The target is the ribonuclease P protein component from Clostridia.

Target sequence: MRCNLLSDNNRIRKNTDFKRAYQYGNLFFSHYFVLHSLKRDDQKSTRLGIVPSRKIKKAVLRNRLKRRIREIFKQYSKHIKKSYDLVLNTRNDAINASFEDLKKDFEHLIKKSQLEIEPGSDDQVVGS

Starting binder sequence: MTKEEIEERLKEYQEDLGITEDEIAVMSEVYIETGFFLSLDTGKEDEETKQKAARILARKFKISVKDAEKLAEVIEAQEELEAQ

The two are predicted to dock like this:
Amino acid sequence: MRCNLLSDNNRIRKNTDFKRAYQYGNLFFSHYFVLHSLKRDDQKSTRLGIVPSRKIKKAVLRNRLKRRIREIFKQYSKHIKKSYDLVLNTRNDAINASFEDLKKDFEHLIKKSQLEIEPGSDDQVVGS
Amino acid sequence: MTKEEIEERLKEYQEDLGITEDEIAVMSEVYIETGFFLSLDTGKEDEETKQKAARILARKFKISVKDAEKLAEVIEAQEELEAQ
């Protein structure tokens, strides 16, 4: 059984897709991240590509940071608009930040970039 | 350019553009990462690739192309110094 294939729908993997986000994406940044946000013209899920800072030399540290950021994205993804490619560079001392600090900073960045789904913006026609 | 000359030029751009040291750091990273990904098709960062990266920098930070090109020159000098 190839159990890892199902998780790949939310990852940017092709260099050409990273390139498009750098070329055409809207830029936002926070204390720990730089975000390139590119709207796609489909109805598919939002995807995440993570580029750890070049200052982080050890592969084990780079991969650990990626895993933590993917988990944060997974936990928050239902609040994020669909149909985007998000490329996220890490900055500053993100490798040493607590999970909670990274999570708060990521959520702030999603709100700042207008990627958060607005609850109740077209709600409750039903029942009234 | 020496390290001191690079630092002085970056401070001048911070003052001229009204931007923070933190914003300059982000601009530098965006310029370099953009150039890297643009170069993947050809395998080299030639002048055309650098010019395109500078124009993208200008658009994303809403500064003139001229200012972005001048900043790119300082960023390139800084990268060359750090590569030694």

All structures here are models, and every effect on binding is a computed estimate that no experiment has tested.

## Variant 1: E29W/F37T

According to the prediction, E29W/F37T makes the binder far worse at holding the target than the parent sequence, here the starting design. Both positions lie in binder helix 2. E29 has no steady partner, while F37 rests against target F18 and Y22. The variant cannot be placed reliably on the target. Threonine probably covers that aromatic patch poorly, though the bulky new tryptophan may also interfere.

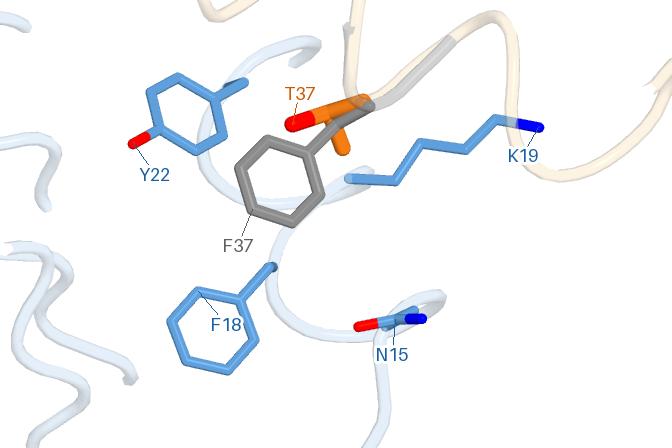
F37T, overlaid on the parent's pose, with the old side chain gray, the new one orange, and target N15, F18, K19 and Y22 blue. Only one of the repeated predictions is pictured each time, with dashes for its possible hydrogen bonds; some don't hold up in repeat predictions, and the text doesn't count them.

## Variant 2: D22E/I56M

The binder bearing D22E/I56M is predicted to underperform the parent sequence. In helix 2, the longer E22 keeps the salt bridge to target R91 and reaches target F29. In helix 3, M56 lies against target Q23, as isoleucine does. Binder F36 also gains contact with target R54. These contacts do not explain the decline, and both substitutions are dropped.

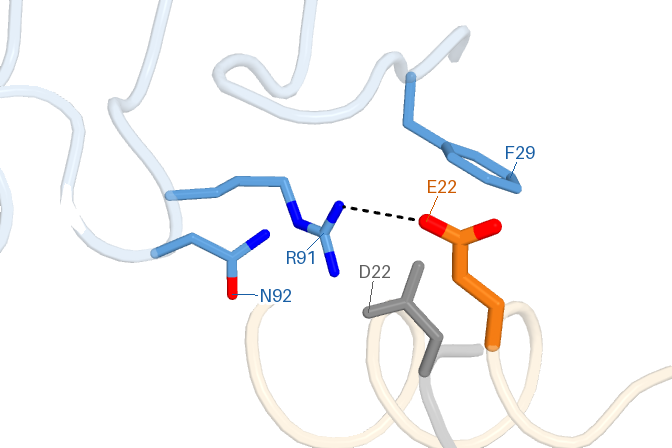
D22E beside target F29, R91 and N92.

## Variant 3: V30E/D41G

With V30E/D41G in place, modeled binding is weaker than for the parent sequence, which stays. In helix 2, V30 sits against target L27 and H36; glutamate keeps the L27 contact and hydrogen-bonds to H36. Glycine removes the salt bridge from D41 to target K19, and binder K60 loses its packing against target H36. The missing bridge, glycine's flexibility and a charge beside leucine are all plausible costs.

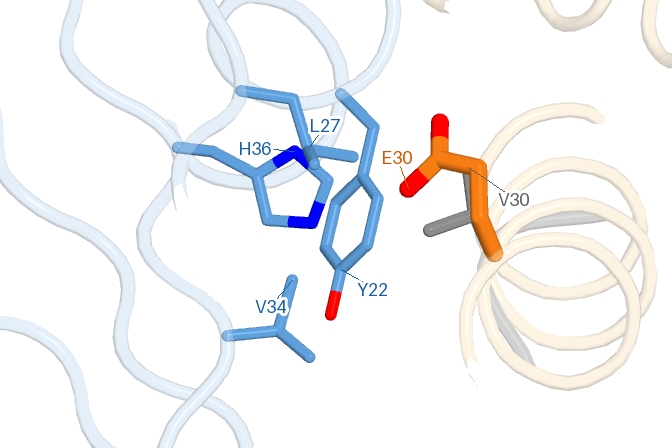
V30E among target Y22, L27, V34 and H36.

## Variant 4: L38I/R59S

The prediction is that L38I/R59S loosens the binder's hold, so the pair is discarded. L38 in helix 2 lies across target K19 and Q23, whereas isoleucine, branched closer to the backbone, only grazes K19. In helix 3, serine loses the hydrogen bond that R59 makes to the backbone of target Q23. Both replacements seem to lack the necessary reach.

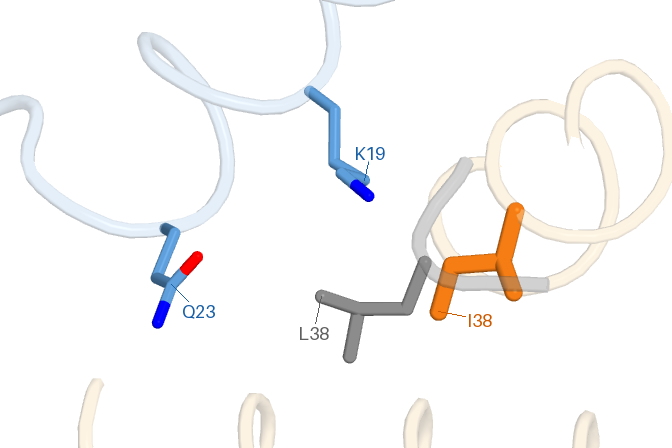
L38I with target K19 and Q23.

## Variant 5: I56V/F61S

The binder bearing I56V/F61S falls far short of the parent sequence in the prediction and is set aside. In the parent's helix 3, I56 meets target Q23 and F61 meets target L27. Both replacements are smaller, and no dependable binding arrangement emerges. Loss of nonpolar surface is a reasonable explanation, but the effects of the two substitutions cannot be separated.

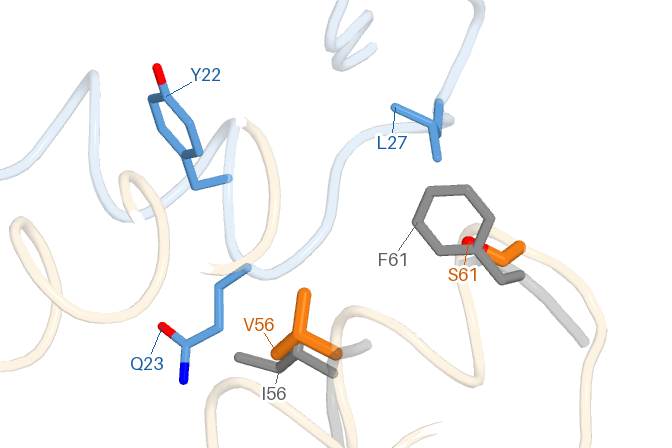
I56V/F61S with target Y22, Q23 and L27.

## Variant 6: K52L/F61Y

With K52L/F61Y in helix 3, predicted binding is far weaker than for the parent sequence, and neither is kept. K52 makes no lasting target contact, while F61 leans on target L27. The variant's position is too uncertain to assign new contacts. The added hydroxyl may suit a leucine neighbor poorly, or replacing the charged lysine with leucine may disturb the binder itself.

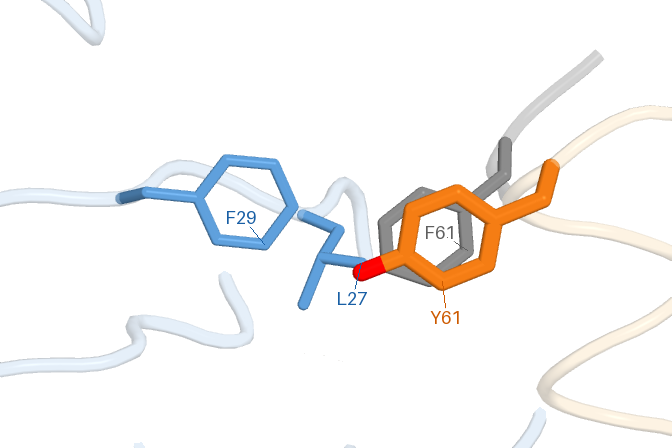
F61Y near target L27 and F29.

## Variant 7: V26N/F61W

According to the model, V26N/F61W leaves the binder much less able to hold the target, so the parent sequence stands. V26 in helix 2 fits against target F29 and V34, and F61 against target L27. The variant yields no trustworthy complex. Asparagine brings a polar amide to a hydrophobic patch and tryptophan needs more room than phenylalanine, so either could spoil the fit.

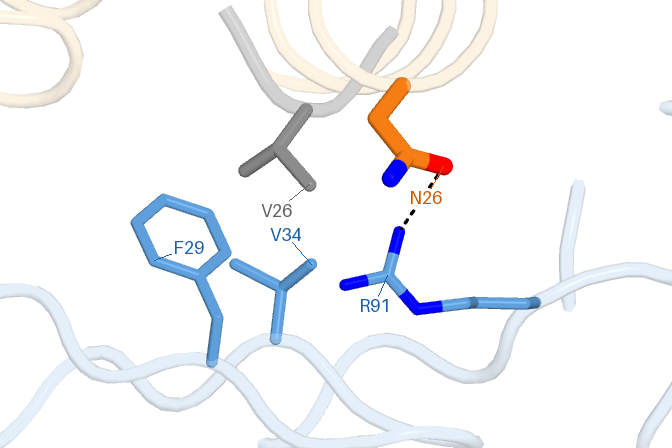
V26N beside target F29, V34 and R91.

## Variant 8: I19L/F37Y

The binder bearing I19L/F37Y is predicted to outperform the parent sequence. Binder position 19 is in a loop and has no steady target contact with either side chain. Y37 keeps the contacts with target F18 and Y22 and adds target K19. Meanwhile, binder K60 loses its hydrogen bond to the target A21 backbone and its packing against target H36.

Tyrosine may help by preserving the aromatic ring while reaching a little farther, but an indirect effect of I19L is also possible. Both substitutions enter the parent sequence.

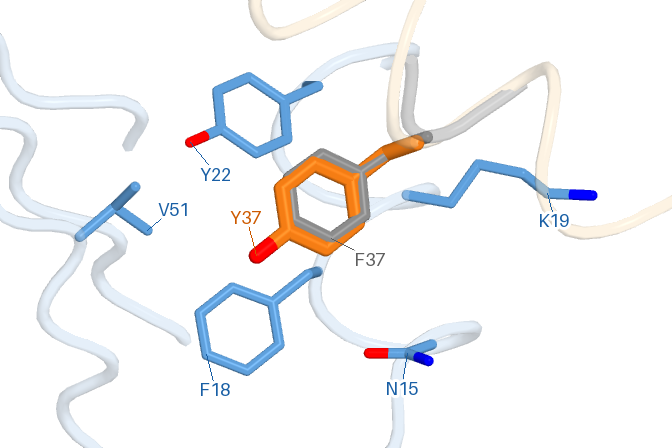
F37Y among target N15, F18, K19, Y22 and V51.

## Variant 9: D16E/E33S

With D16E/E33S in place, computed binding is stronger than for the parent sequence. Position 16 in helix 1 has no consistent partner before or after. In helix 2, S33 preserves glutamate's contact with target Y22 and adds a hydrogen bond to target N89, while binder V30 settles against target L27. A small, uncharged residue may fit this site more easily, although D16E could contribute. The pair is carried forward.

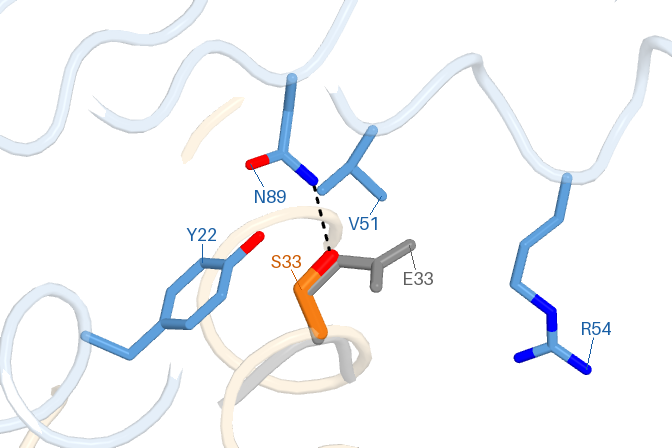
E33S with target Y22, V51, R54 and N89.

## Variant 10: E29D/S33K

By the prediction, E29D/S33K makes the binder far worse at holding the target. E29 only brushes target N89, whereas D29 forms a salt bridge with target R54. K33 keeps contact with target Y22 and extends to V51 and R54, but gives up serine's hydrogen bond to N89.

Along helix 2, binder V30, T34 and L38 lose their contacts with target L27, Y22 and Q23, respectively. A long, positive lysine near an arginine may pry the helix away, so that local gains cost packing elsewhere. The parent sequence is retained.

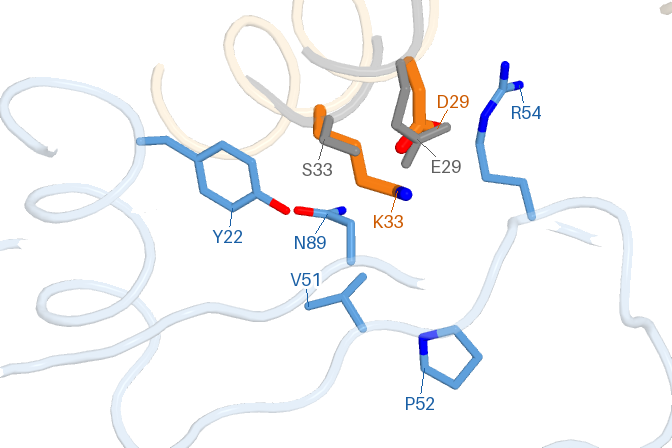
E29D/S33K with target Y22, V51, P52, R54 and N89.

## Variant 11: I56Y/K60L

The binder bearing I56Y/K60L is expected to underperform the parent sequence by a wide margin and is dropped. In helix 3, Y56 keeps contact with target Q23 and adds packing and a backbone hydrogen bond with target Y22. The parent's K60 hydrogen-bonds to target H36 and the backbone of target Y22 and G25, while lying along target L27. Leucine merely skims G25, L27 and H36, and binder T34 also loses target Y22. The likeliest cost is the loss of lysine's amino group, for which the tyrosine apparently cannot compensate.

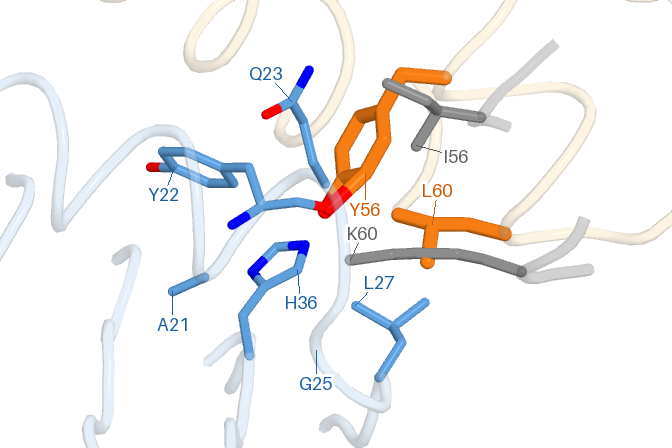
I56Y/K60L with target A21, Y22, Q23, G25, L27 and H36.

## Variant 12: D22Y/V30K

With D22Y/V30K in place, binding is predicted to be much weaker than for the parent sequence, and neither is adopted. The model finds no convincing placement. Tyrosine cannot reproduce the salt bridge from binder D22 to target R91, and lysine puts a long, charged chain where V30 meets target L27 and H36. Both also make the binder more positive, which may be unfavorable against this basic target.

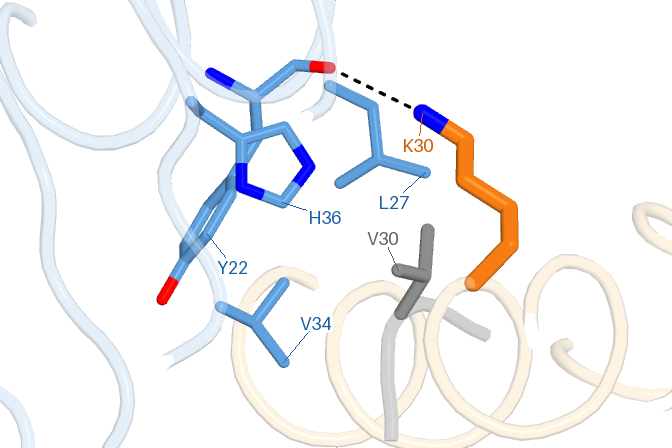
V30K among target Y22, L27, V34 and H36.

## Variant 13: S33P/E45Y

According to the prediction, S33P/E45Y improves the binder's hold on the target. P33 stays against target Y22 but loses the hydrogen bond to target N89. Loop position 45 has no steady target contact in either form. Elsewhere, binder E29 gains packing and a salt bridge with target R91, and binder Y37 reaches target N15.

Proline often disrupts helices, yet here its compact ring may adjust helix 2 in a way that helps its neighbors. E45Y could also play a part, and both join the parent sequence.

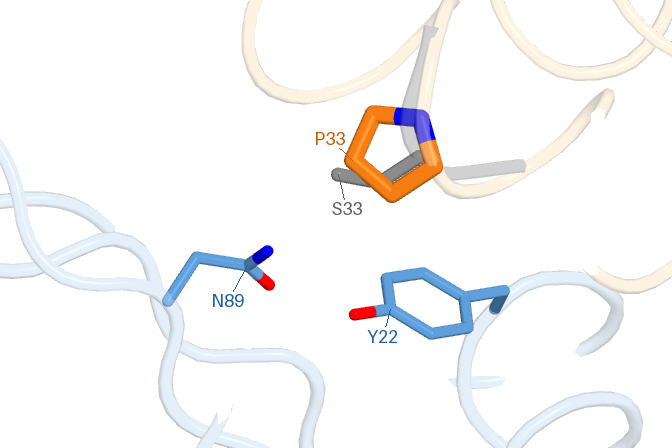
S33P beside target Y22 and N89.

## Variant 14: Y37F/L38K

The binder bearing Y37F/L38K does far worse than the parent sequence in the model and is discarded. Y37 spans target N15, F18, K19 and Y22, and L38 covers target K19 and Q23; neither replacement keeps a steady contact. The binder shifts, bringing its D22, V26 and V30 against target F29, L27 and Y22, respectively, while its E29 leaves target R91 and its V30 leaves target L27. Since phenylalanine at 37 engages the target in the starting design, repulsion between K38 and target K19 is the likelier cause.

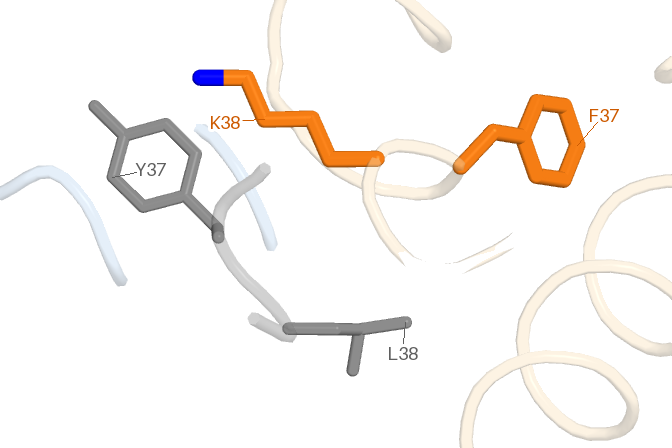
Y37F/L38K, with the parent overlaid on the new pose and no target residue near enough to draw.

## Variant 15: V30Y/I56Y

With V30Y/I56Y in place, expected binding is far weaker than for the parent sequence, which is kept. Large rings replace V30, next to target L27 and H36, and I56, next to target Q23. No reliable docking results. Y56 is accommodated at the interface in variant 11, although that variant also fares poorly, so crowding at position 30 is a tentative explanation.

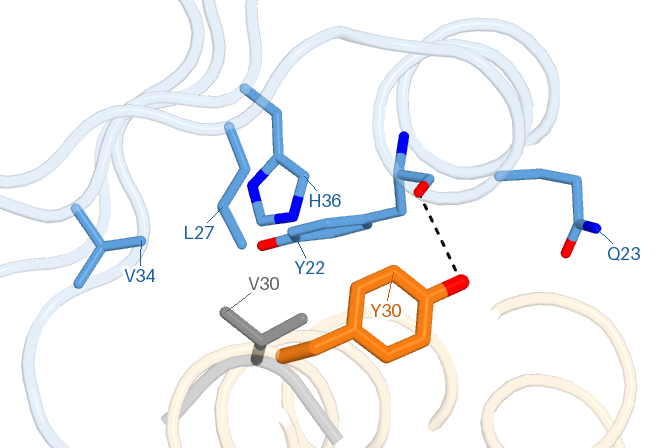
V30Y with target Y22, Q23, L27, V34 and H36.

## Variant 16: Y37E/R59D

The model indicates that Y37E/R59D greatly weakens the binder's hold, and the pair is rejected. The variant's own contacts cannot be assigned with confidence. Glutamate removes the ring lying against target N15, F18, K19 and Y22, and aspartate cannot donate arginine's hydrogen bond to the target Q23 backbone. Negative charge, even facing a basic target, seems a poor substitute for these specific interactions.

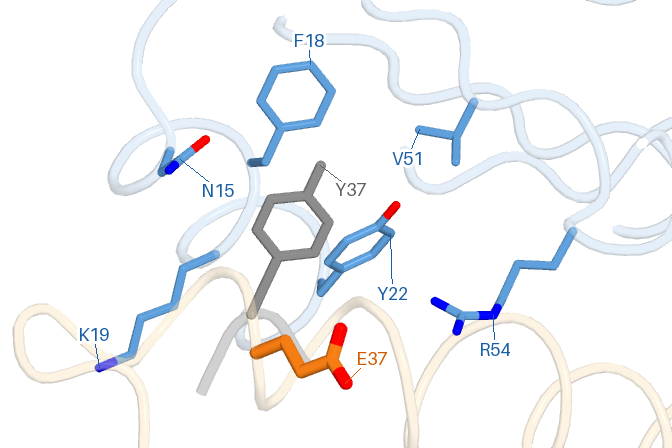
Y37E among target N15, F18, K19, Y22, V51 and R54.

## Variant 17: V26S/F61Y

The binder bearing V26S/F61Y is computed to underperform the parent sequence and is not carried forward. In this parent, V26 touches target F29 and R91. Serine keeps the F29 contact and hydrogen-bonds to R91, while Y61 meets target L27 as phenylalanine does. Binder E82 gains a salt bridge to target K55, but binder E29 loses its packing and bridge with target R91, and binder T34 loses target Y22. Serine may draw R91 away from its acidic partner, though F61Y could share the blame.

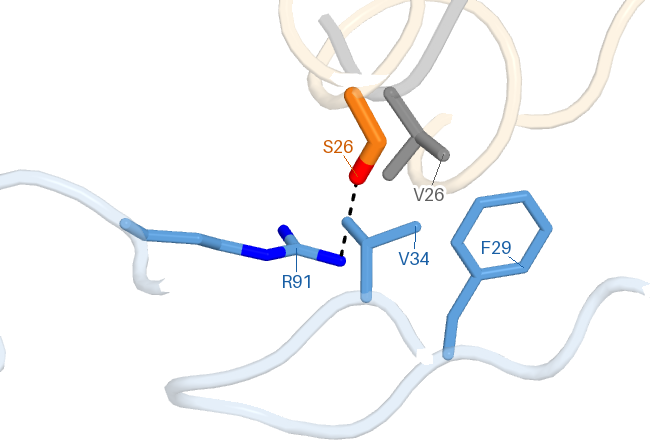
V26S near target F29, V34 and R91.

## Variant 18: V26I/E29A

With V26I/E29A in place, modeled binding is weaker than for the parent sequence, so both are dropped. I26 preserves valine's contacts with target F29 and R91. Alanine gives up the packing and salt bridge between E29 and target R91, leaving only glancing contact with target V34 and N89. The lost charge pair is the more evident explanation, although isoleucine's extra bulk is not tested alone.

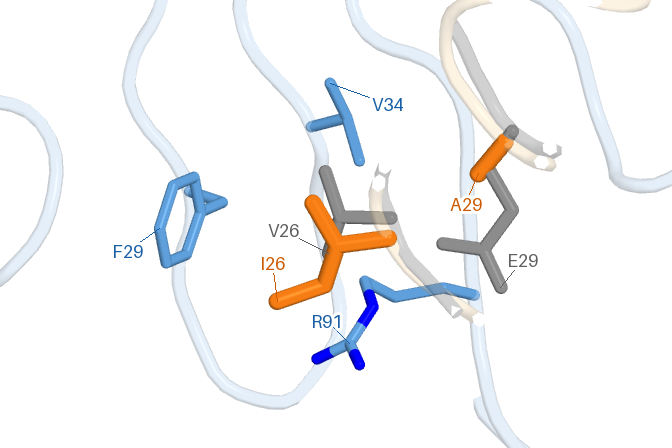
V26I/E29A with target F29, V34 and R91.

## Variant 19: V30T/Y37F

According to the prediction, V30T/Y37F makes the binder about as good at holding the target as the parent sequence, which remains unchanged. Threonine resembles valine in shape and keeps the contacts with target L27 and H36. F37 retains target N15, F18, K19 and Y22 and adds V51, while binder K60 regains its hydrogen bond to the target A21 backbone. Unless the substitutions offset each other, this suggests that compact shape matters at 30, and that the ring matters more than the hydroxyl at 37.

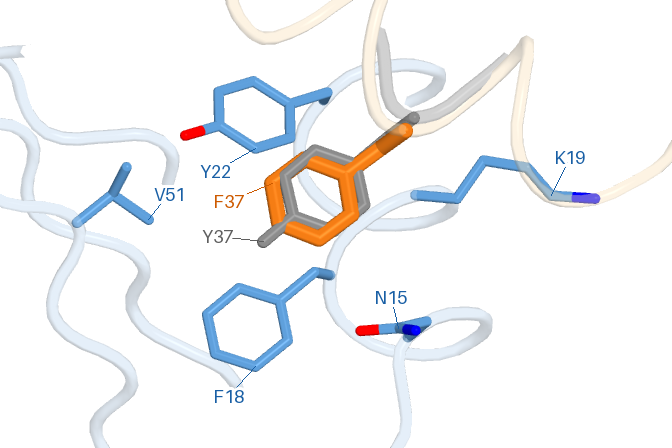
Y37F among target N15, F18, K19, Y22 and V51.

## What the target wants from a binder

The best design overall is variant 13, which carries D16E/I19L/E33P/F37Y/E45Y relative to the start. It is predicted to bind far better than the starting design, and its interface is modeled with confidence.

Final binder sequence: MTKEEIEERLKEYQEELGLTEDEIAVMSEVYIPTGFYLSLDTGKYDEETKQKAARILARKFKISVKDAEKLAEVIEAQEELEAQ

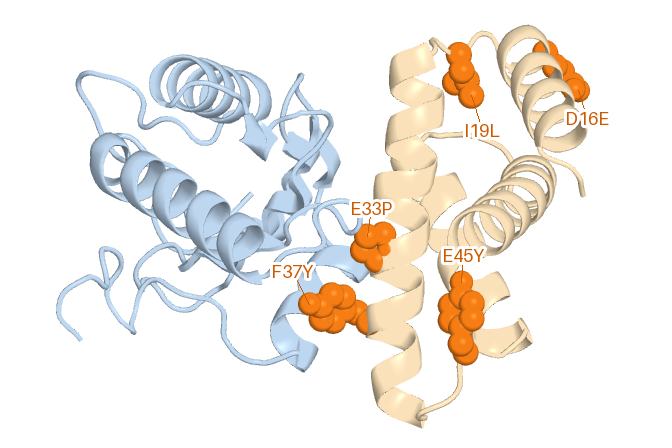
The final complex, with the target pale blue, the binder pale orange, and side chains that differ from the start as orange spheres.

The predictions favor an interface built on binder helix 2 and supported by helix 3. Because substitutions come in pairs, the preference at any one position is an inference. The changes at 16, 19 and 45 make no steady target contact, and their contribution is unresolved.

On helix 2, the models favor tyrosine or phenylalanine at 37 against target F18 and Y22, and leucine at 38 across target K19 and Q23. Compact side chains suit the positions before them: valine at 26 beside target F29, valine or threonine at 30 against target L27 and H36, and proline or serine at 33 by target Y22, with proline in the best design. Acidic residues fit where they have specific partners, with binder D22 and E29 facing target R91, D41 facing target K19 and, from helix 4, the unvaried E79 facing target R54.

On helix 3, the favored pattern is isoleucine at 56 against target Q23 and phenylalanine at 61 against target L27. Between them, the long donors R59 and K60 reach the target backbone, and K60 also bonds to target H36.

The predictions argue against charge or bulk at binder position 30, lysine at 33 or 38, polar residues at 26, loss of the ring at 37 and replacement of F61. They also disfavor giving up the salt bridges at 22, 29 and 41 or the hydrogen bond donors at 59 and 60, even when new contacts appear nearby.